The target was a MarR family DNA-binding transcriptional regulator from Micromonosporaceae.

Target sequence: MEGTETAERARLRRDLVDLLNTYSSEAQHIGHAFANQHRLHATDMHALLAVMHAERRGEPLTPGRLGEAIGLTSGATTALIDRLERGGHLRRSRESADRRVVHLRYADAGMALALAFFTPLAPRTDEVMAQFGVDELHTIEKFLQGMIGALTAYRDELRQS

Starting binder, an 85-residue minibinder: SPFFGKSAKEMFLSNLKDKKVEYYYDINNNPDFSESDLDAFKARALDFFEDNKGYLTEDEAEEVEDKIYEVYDELYAEFDKVKSR

The predicted pose of the binder on its target:
């Protein structure tokens, strides 16, 4: 009994990790396809989504934090921000009491692009989530939060190289 | 995941909140800020809303449009206060 439960736990651990990797790959493929359709680099789309997500949390990104979030050097991050600003997708905003602090916000073209991306996707994912009860969704939330935390901690360690 | 659960209405409202913060800062820190900058904000926000309201239900569109005017009114009040200092 105990050995059987240990083997099943090992299988579930492997299968859940494999599913998270597949999910991440599918999300990246969708982002690449959408970016290509709108003549953007894949990292441009990631940056726009990161800015939107940060703003929703009330934690607007600085250029440095954006670079960390998408895995770019400071020079590559600056070039990306400049390119997106010229295209009307992002804007630099000075909204802090510390005038040296610059925050990144999405501009009108970036907002229009995000609407085009998320609006068709949302009903597909809502249909999946509707198959689960609230207690099940809470368990899934806890699992995902834990896995994201583990990856974030590891990423922070790698940056201290 | 950053891809799930985000509604079009939430995106519109979050964008307006960000712009309010930026304009509030600019009103208080830019001596060249003018009433025409507020008029441009409202015109641009309404144009963007009209171009993209197809992503919203009728009730959601009304809420977003009301929010645009609310933000404009709040910024105008702050502008008037700063101008009278």
């Amino acid at each position: 009994m105990e050995g059987t439960e240990t083997a099943e736990r090992a299988r579930l651990r492997r299968d859940l990790v494999d599913l998270l990797n597949t999910y991440s790959s599918e999300a990246q493929h969708i982002g690449h396809a959408f970016a290509n359709q709108h003549r953007l680099h894949a990292t441009d789309m990631h940056a726009l989504l990161a800015v939107m997500h940060a703003e929703r949390r009330g934690e607007p990104l600085t250029p440095g934090r954006l670079g960390e979030a998408i895995g770019l050097t400071s020079g590559a991050t600056t070039a990306l921000i400049d390119r997106l600003e010229r295209g009307g997708h992002l804007r630099r905003s000075r909204e802090s009491a510390d005038r040296r602090v610059v925050h990144l916000r999405y501009a009108d073209a970036g907002m229009a692009l995000a609407l085009a991306f998320f609006t068709p996707l949302a009903p597909r994912t809502d249909e999946v989530m509707a198959q689960f009860g609230v207690d099940e969704l809470h368990t899934i939330e806890k699992f995902l939060q834990g896995m994201i935390g583990a990856l974030t901690a590891y990423r922070d360690e790698l940056r201290q190289s | 995941s950053p891809f799930f659960g985000k509604s079009a209405k939430e995106m519109f409202l979050s964008n307006l909140k960000d712009k309010k913060v930026e304009y509030y800062y600019d009103i208080n820190n830019n001596p060249d800020f003018s009433e025409s900058d507020l008029d441009a904000f409202k015109a641009r926000a309404l144009d963007f809303f009209e171009d993209n309201k197809g992503y919203l239900t009728e009730d959601e569109a009304e809420e977003v449009e009301d929010k645009i005017y609310e933000v404009y009114d709040e910024l105008y009040a702050e502008f008037d206060k700063v101008k009278s200092r």

Every structure and binding outcome here came from computational prediction, and none was measured.

## Round 1: positions 12 and 48

We began with two binder substitutions, F to V at position 12 and F to Y at position 48. The predicted affinity showed a steep decline from the parent, the best design so far, which here was the starting binder. F12, in the first helix, had rested against target M111 and L115, and F48, in the second, against those two plus D108 and A112. The variant could not be placed reliably. Shrinking one side chain or adding a hydroxyl to the other may have spoiled this largely hydrophobic patch.

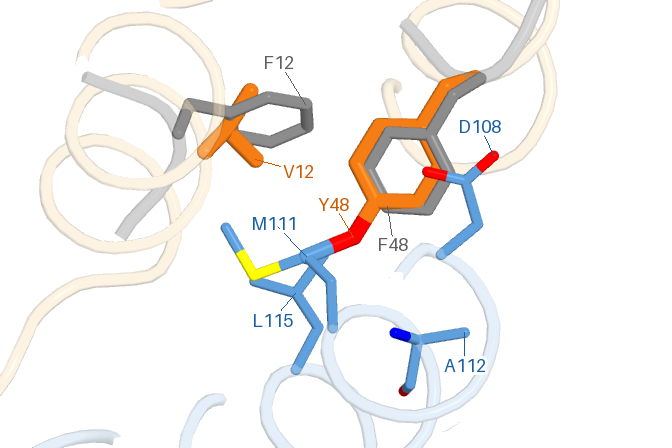
F48Y and F12V near target D108, M111, A112 and L115, with old side chains gray, new ones orange and target residues blue. Dashes in these pictures mark polar contacts in a single prediction; the text follows the consensus of the predictions, so the two can differ.

## Round 2: position 6

With K to F at position 6, the binder was predicted to outbind the parent. In the N-terminal loop, the lysine had lain against target R56, whereas the phenylalanine reached M52, L115, F118, T119 and A122. An aromatic ring plausibly suited that mostly nonpolar surface better. Binder S14 also gained a hydrogen bond to target E55. This became the new parent.

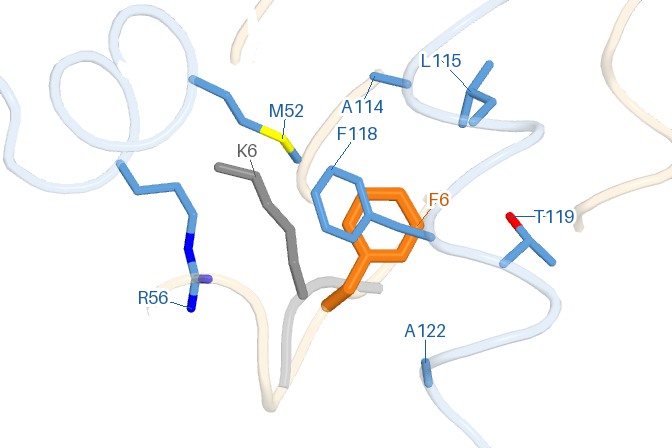
K6F among target M52, R56, L115, F118, T119 and A122.

## Round 3: position 14

Next came S to P at position 14, a variant one would expect to bind more weakly than the parent. The serine's hydrogen bond to target E55 disappeared, and proline made no lasting contact. Lacking a backbone NH, it may also have disturbed the first helix. We kept the serine.

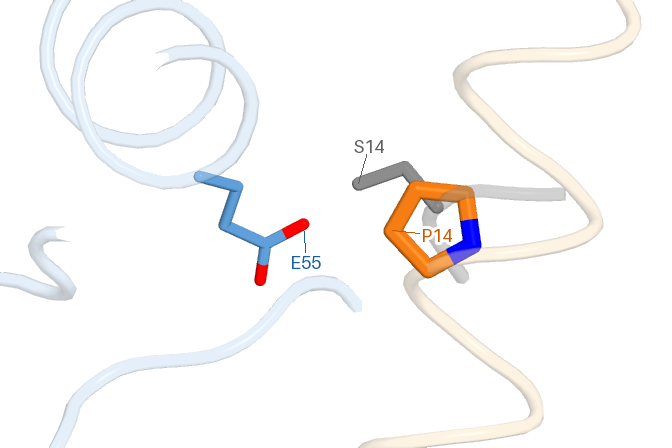
S14P beside target E55.

## Round 4: positions 4 and 36

Under F to I at position 4 and S to D at position 36, predicted affinity held about steady. Loop residue F4 had touched target Y23, T125 and M129, while isoleucine only grazed R56. Position 36, in the second helix, had no stable contact either way. The ring's contacts seemed dispensable, and the parent stayed.

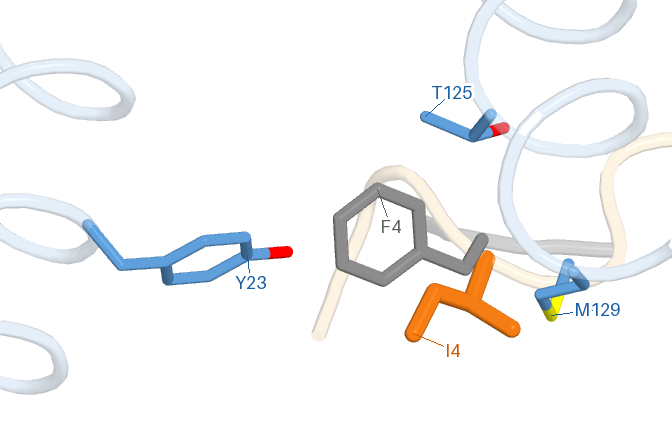
F4I with target Y23, T125 and M129.

## Round 5: positions 4 and 18

For F to D at position 4 with D to S at position 18, the prediction was no real departure from the parent. The aspartate at 4 had no steady partner. In the first helix, D18 had formed a salt bridge with target R105 while sitting near the like-charged E55. Serine still touched R105 and hydrogen-bonded to target R91, though binder S14 lost its bond to E55. Gains and losses perhaps cancelled, and neither substitution was kept.

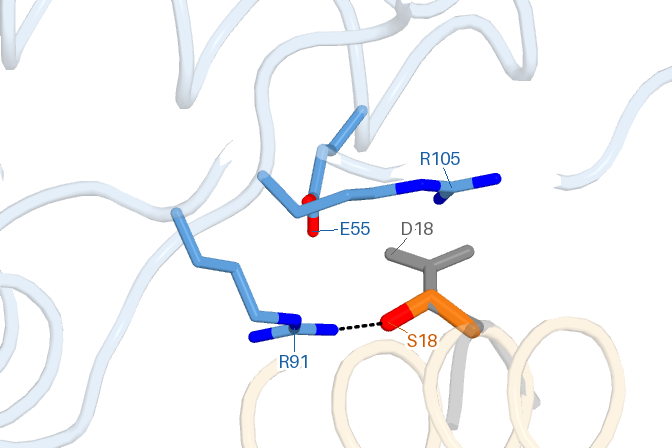
D18S near target E55, R91 and R105.

## Round 6: position 48

As long as it carried F to W at position 48, the binder was expected to fall far short of the parent. Phenylalanine had fitted against target D108, M111, A112 and L115, but with tryptophan no trustworthy complex emerged. This lone substitution suggested a site particular about shape, where being aromatic was not enough. F48 stayed.

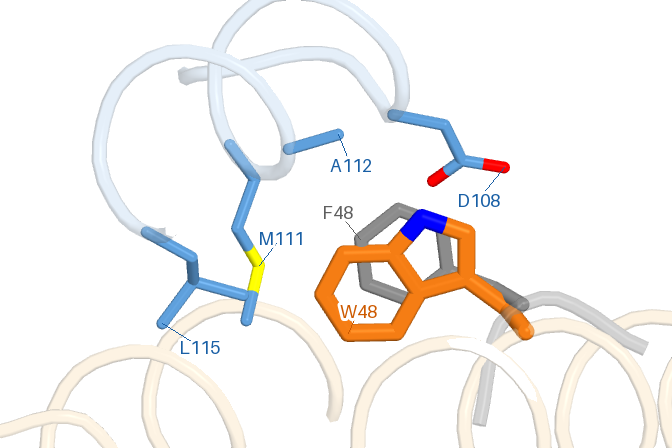
F48W with target D108, M111, A112 and L115.

## Round 7: positions 8 and 55

With A to S at position 8 and Y to F at position 55, one would expect much weaker binding than the parent's. A8, in the first helix, had brushed target L115 and T119, and Y55, in the second, had leaned on both and on A116. The variant had no dependable placement. A hydroxyl was added at one site and removed at the other, and we could not tell which mattered. Both were dropped.

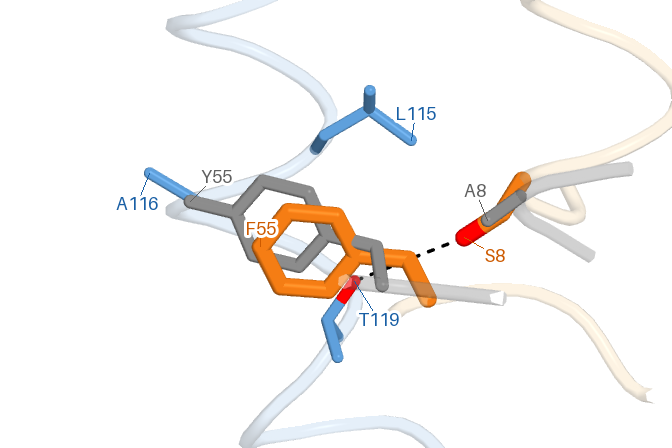
Y55F and A8S near target L115, A116 and T119.

## Round 8: positions 15 and 22

Under N to V at position 15 and E to L at position 22, modelled affinity fell sharply. Both lay in the first helix, where N15 had touched target M111 and E22 had formed a salt bridge with target R91, beside S93 and E95. The variant's binding arrangement was left uncertain. Leucine could not pair with an arginine's charge, and valine is a poor helix former, so either may have contributed. The parent remained.

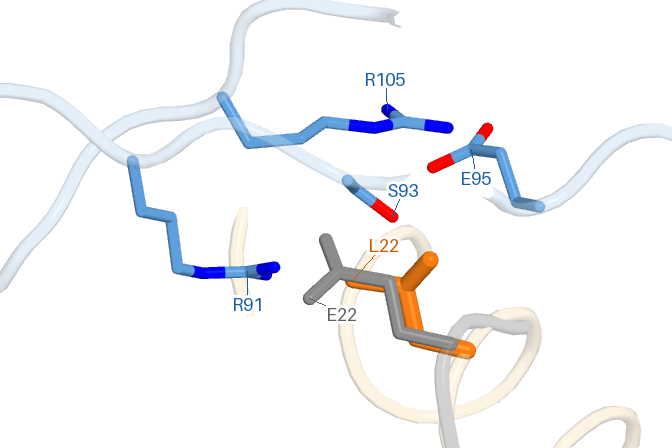
E22L near target R91, S93, E95 and R105.

## Round 9: positions 19 and 26

For K to Y at position 19 and D to K at position 26, the forecast was an improvement over the parent. K19 had formed a salt bridge with target D108, but also lay against the positive R91. Tyrosine gave up the bridge, stayed against R91 and hydrogen-bonded to it, plausibly a better match for an arginine. Position 26, further along the first helix, had no steady contact before or after, although an indirect effect remained possible. Both substitutions were carried forward.

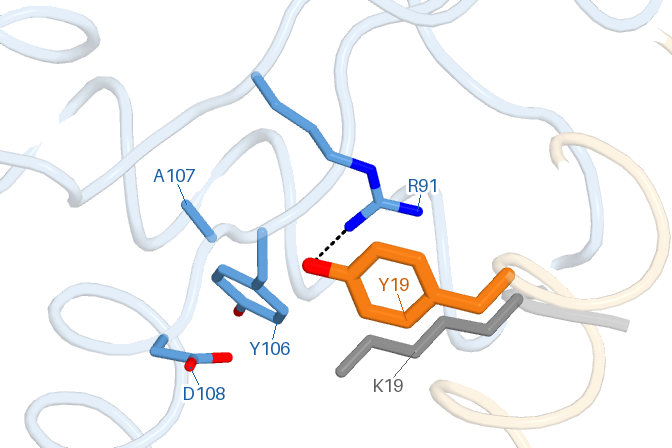
K19Y with target R91, Y106, A107 and D108.

## Round 10: positions 44 and 48

With R to P at position 44 and F to Y at position 48, the binder was predicted to underperform the parent badly. R44 had formed a salt bridge with target D108, next to the patch F48 covered. No reliable binding mode was found. Proline removed that charge and could have bent the second helix, so tyrosine at 48 again had company and could not be blamed alone. We kept neither.

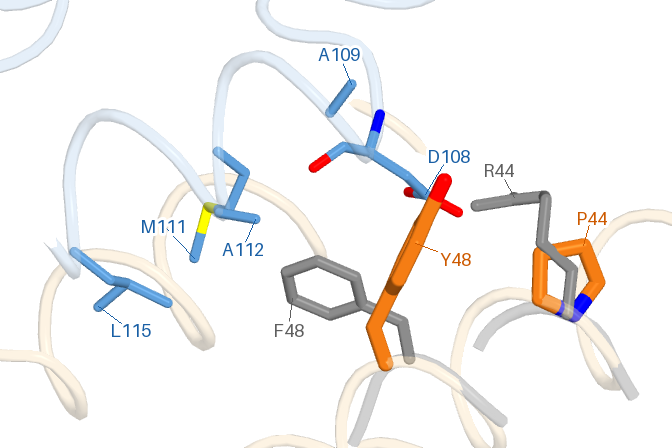
F48Y and R44P, laid onto the earlier design's pose, near target D108, M111, A112 and L115.

## Round 11: positions 4 and 21

Then came F to I at position 4 with V to L at position 21, which one would expect to bind more tightly than the parent. By now F4 had no stable contact, whereas isoleucine nestled against target M52, H53, R56 and F118. Binder P2 gained target A27 and F117, and binder F3 gained Y23. Position 21, in the first helix, touched target E95 either way.

The contacts suggested a better-seated loop. But the same isoleucine had brought no gain in round 4, with a different parent and partner, so it could not take sole credit. This pair gave us the new parent.

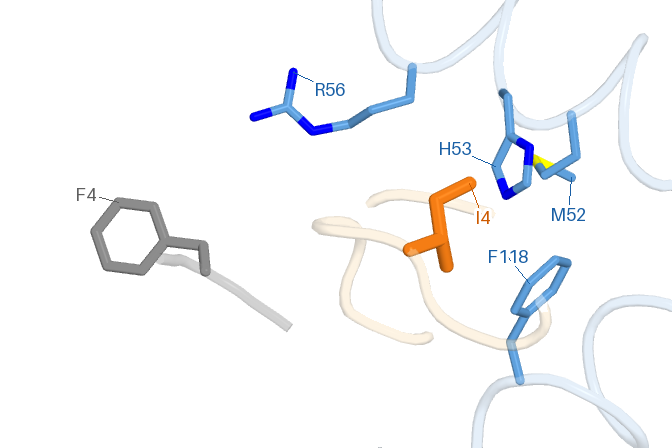
F4I with target M52, H53, R56 and F118, the old binder laid onto the new pose.

## Round 12: positions 11 and 18

Under M to R at position 11 and D to V at position 18, computed affinity went down a long way. M11, in the first helix, had sat among target M111, A114, L115 and F118. Arginine kept L115 and F118, hydrogen-bonding to the latter's backbone, while valine at 18 lost the R105 salt bridge and touched E55. The binder shifted, and its P2 and F3 changed partners. A charge in a hydrophobic patch was a plausible cause, though not an isolated one. Both were discarded.

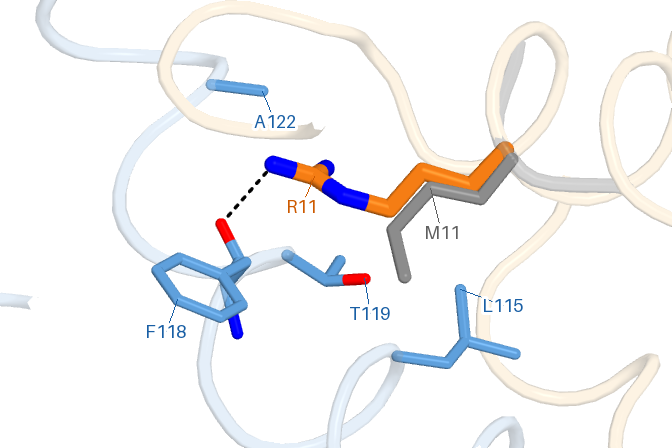
M11R near target L115, F118, T119 and A122, the old binder laid onto the new pose.

## Round 13: position 18

For D to Q at position 18 alone, the prediction was a large decline from the parent. Glutamine replaced the salt bridge to target R105 with a hydrogen bond, and in the loop, binder F3 and I4 lost contacts with target H53. Lost charge seemed an incomplete explanation, since serine had been tolerated in round 5, albeit in another background. Side-chain size may also have mattered. D18 stayed.

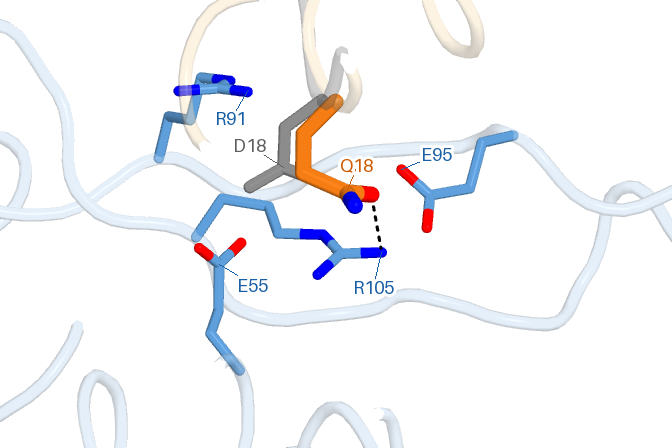
D18Q among target E55, R91, E95 and R105.

## Round 14: positions 6 and 48

Given F to L at position 6 and F to M at position 48, the binder was expected to trail the parent by a wide margin. F6, which by then lay against target M52, E55 and R56, gave way to a leucine that only skimmed F118 and A122. Methionine at 48 retained just M111 from the old patch, and the binder moved on the target. Either ring might have been holding it in place, and we kept both.

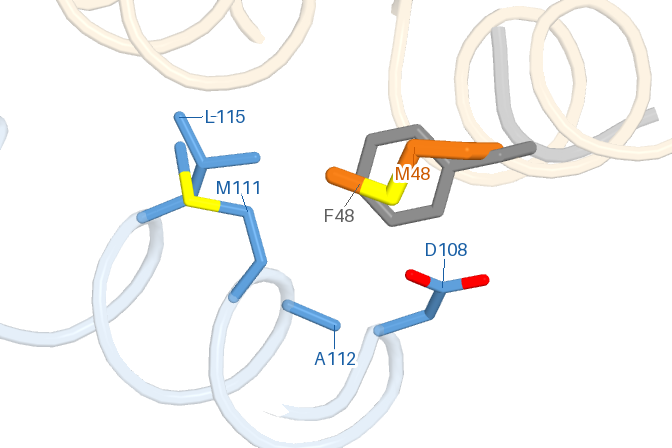
F48M with target D108, M111, A112 and L115, the old binder laid onto the new pose.

## Round 15: position 44

With R to L at position 44, one would expect weaker binding than the parent's. The salt bridge to target D108 vanished, and leucine found no lasting partner. Because leucine sits comfortably in helices, the result pointed to the charge pair itself. The arginine stayed.

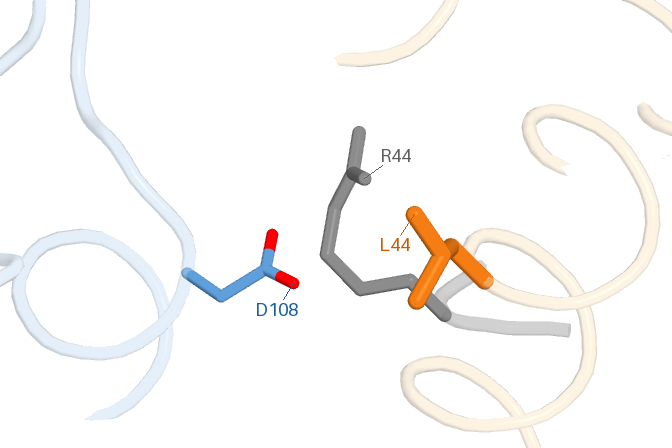
R44L beside target D108.

## Round 16: positions 19 and 22

Under Y to F at position 19 and E to R at position 22, predicted affinity dropped steeply. In this parent, Y19 lay against target R91 and hydrogen-bonded to D108, which phenylalanine, lacking the hydroxyl, only grazed. At 22, a salt bridge with R91 became an encounter between positive charges. Binder D18 picked up a bridge to R91, apparently without compensating. Either substitution could have hurt, and neither was retained.

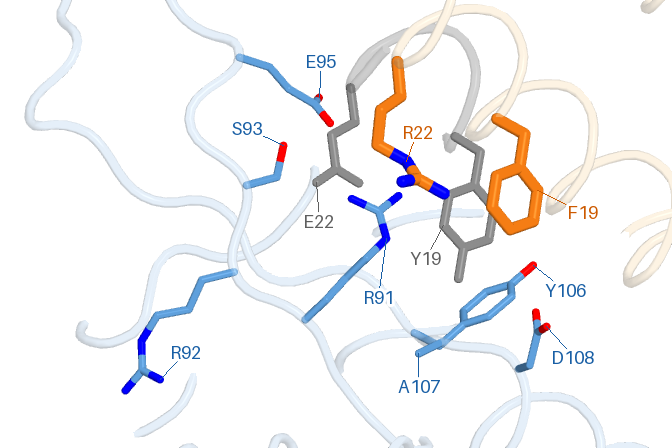
E22R and Y19F near target R91, S93, E95 and D108.

## Round 17: positions 3 and 21

For F to Y at position 3 and L to K at position 21, the computed result was a decline from the parent. F3 had touched target Y23, L121 and T125, with a backbone hydrogen bond to H53. Tyrosine moved to L49 and F118, and its loop neighbors P2 and I4 lost contacts. Lysine at 21 still touched target E95 but came near the positive R105. Loop displacement or repulsion could have explained the loss, and the parent stood.

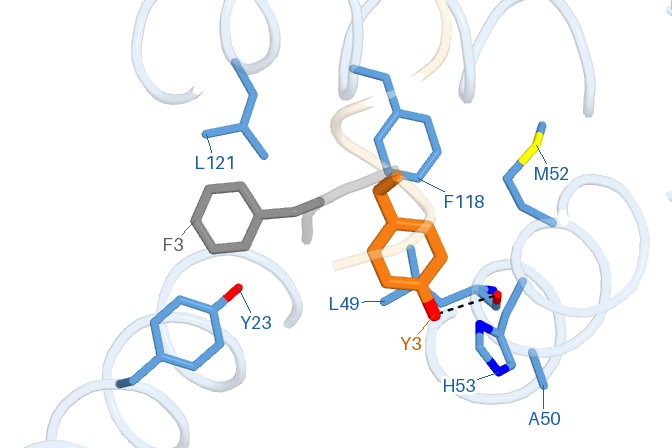
F3Y with target Y23, L49, H53, F118 and L121.

## What this target wanted

The best design overall came from round 11: SPFIGFSAKEMFLSNLKDYKLEYYYKINNNPDFSESDLDAFKARALDFFEDNKGYLTEDEAEEVEDKIYEVYDELYAEFDKVKSR

It carried I4, F6, Y19, L21 and K26, and was predicted to bind far better than the starting binder, with a confidently modelled interface.

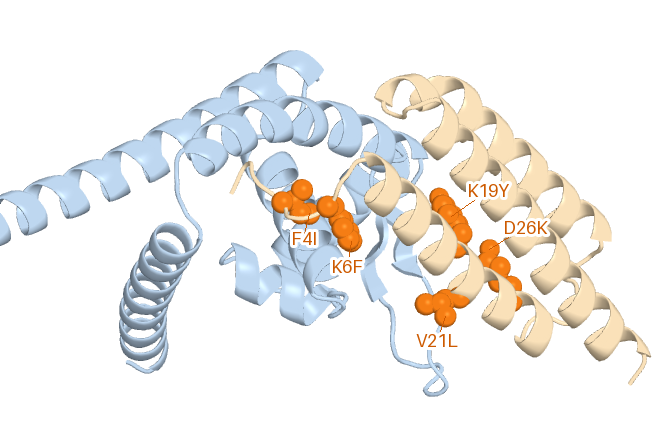
The whole final complex, with the target pale blue, the binder pale orange and side chains that differ from the start as orange spheres.

The predictions favored nonpolar side chains in the binder's N-terminal loop: P2 and F3 toward target Y23, F117 and L121, and I4 and F6 around target M52 and R56. The ring at 6 helped on its own, while the value of position 4 depended on context.

They also favored hydrophobic cover over target M111 and L115, supplied by binder M11, F12, F48 and Y55. Every variant that replaced F48 fared far worse, although only tryptophan was tried alone.

At the polar edge, they favored complementary partners: binder S14 for target E55, D18 for R105, E22 for R91, R44 for D108, and Y19 offering a ring and a hydroxyl between R91 and D108.

They argued against extra bulk at 48, glutamine at 18 and an uncharged residue at 44. Less certainly, they also argued against proline within the helices, a charge at 11, and positive side chains facing the target's arginines.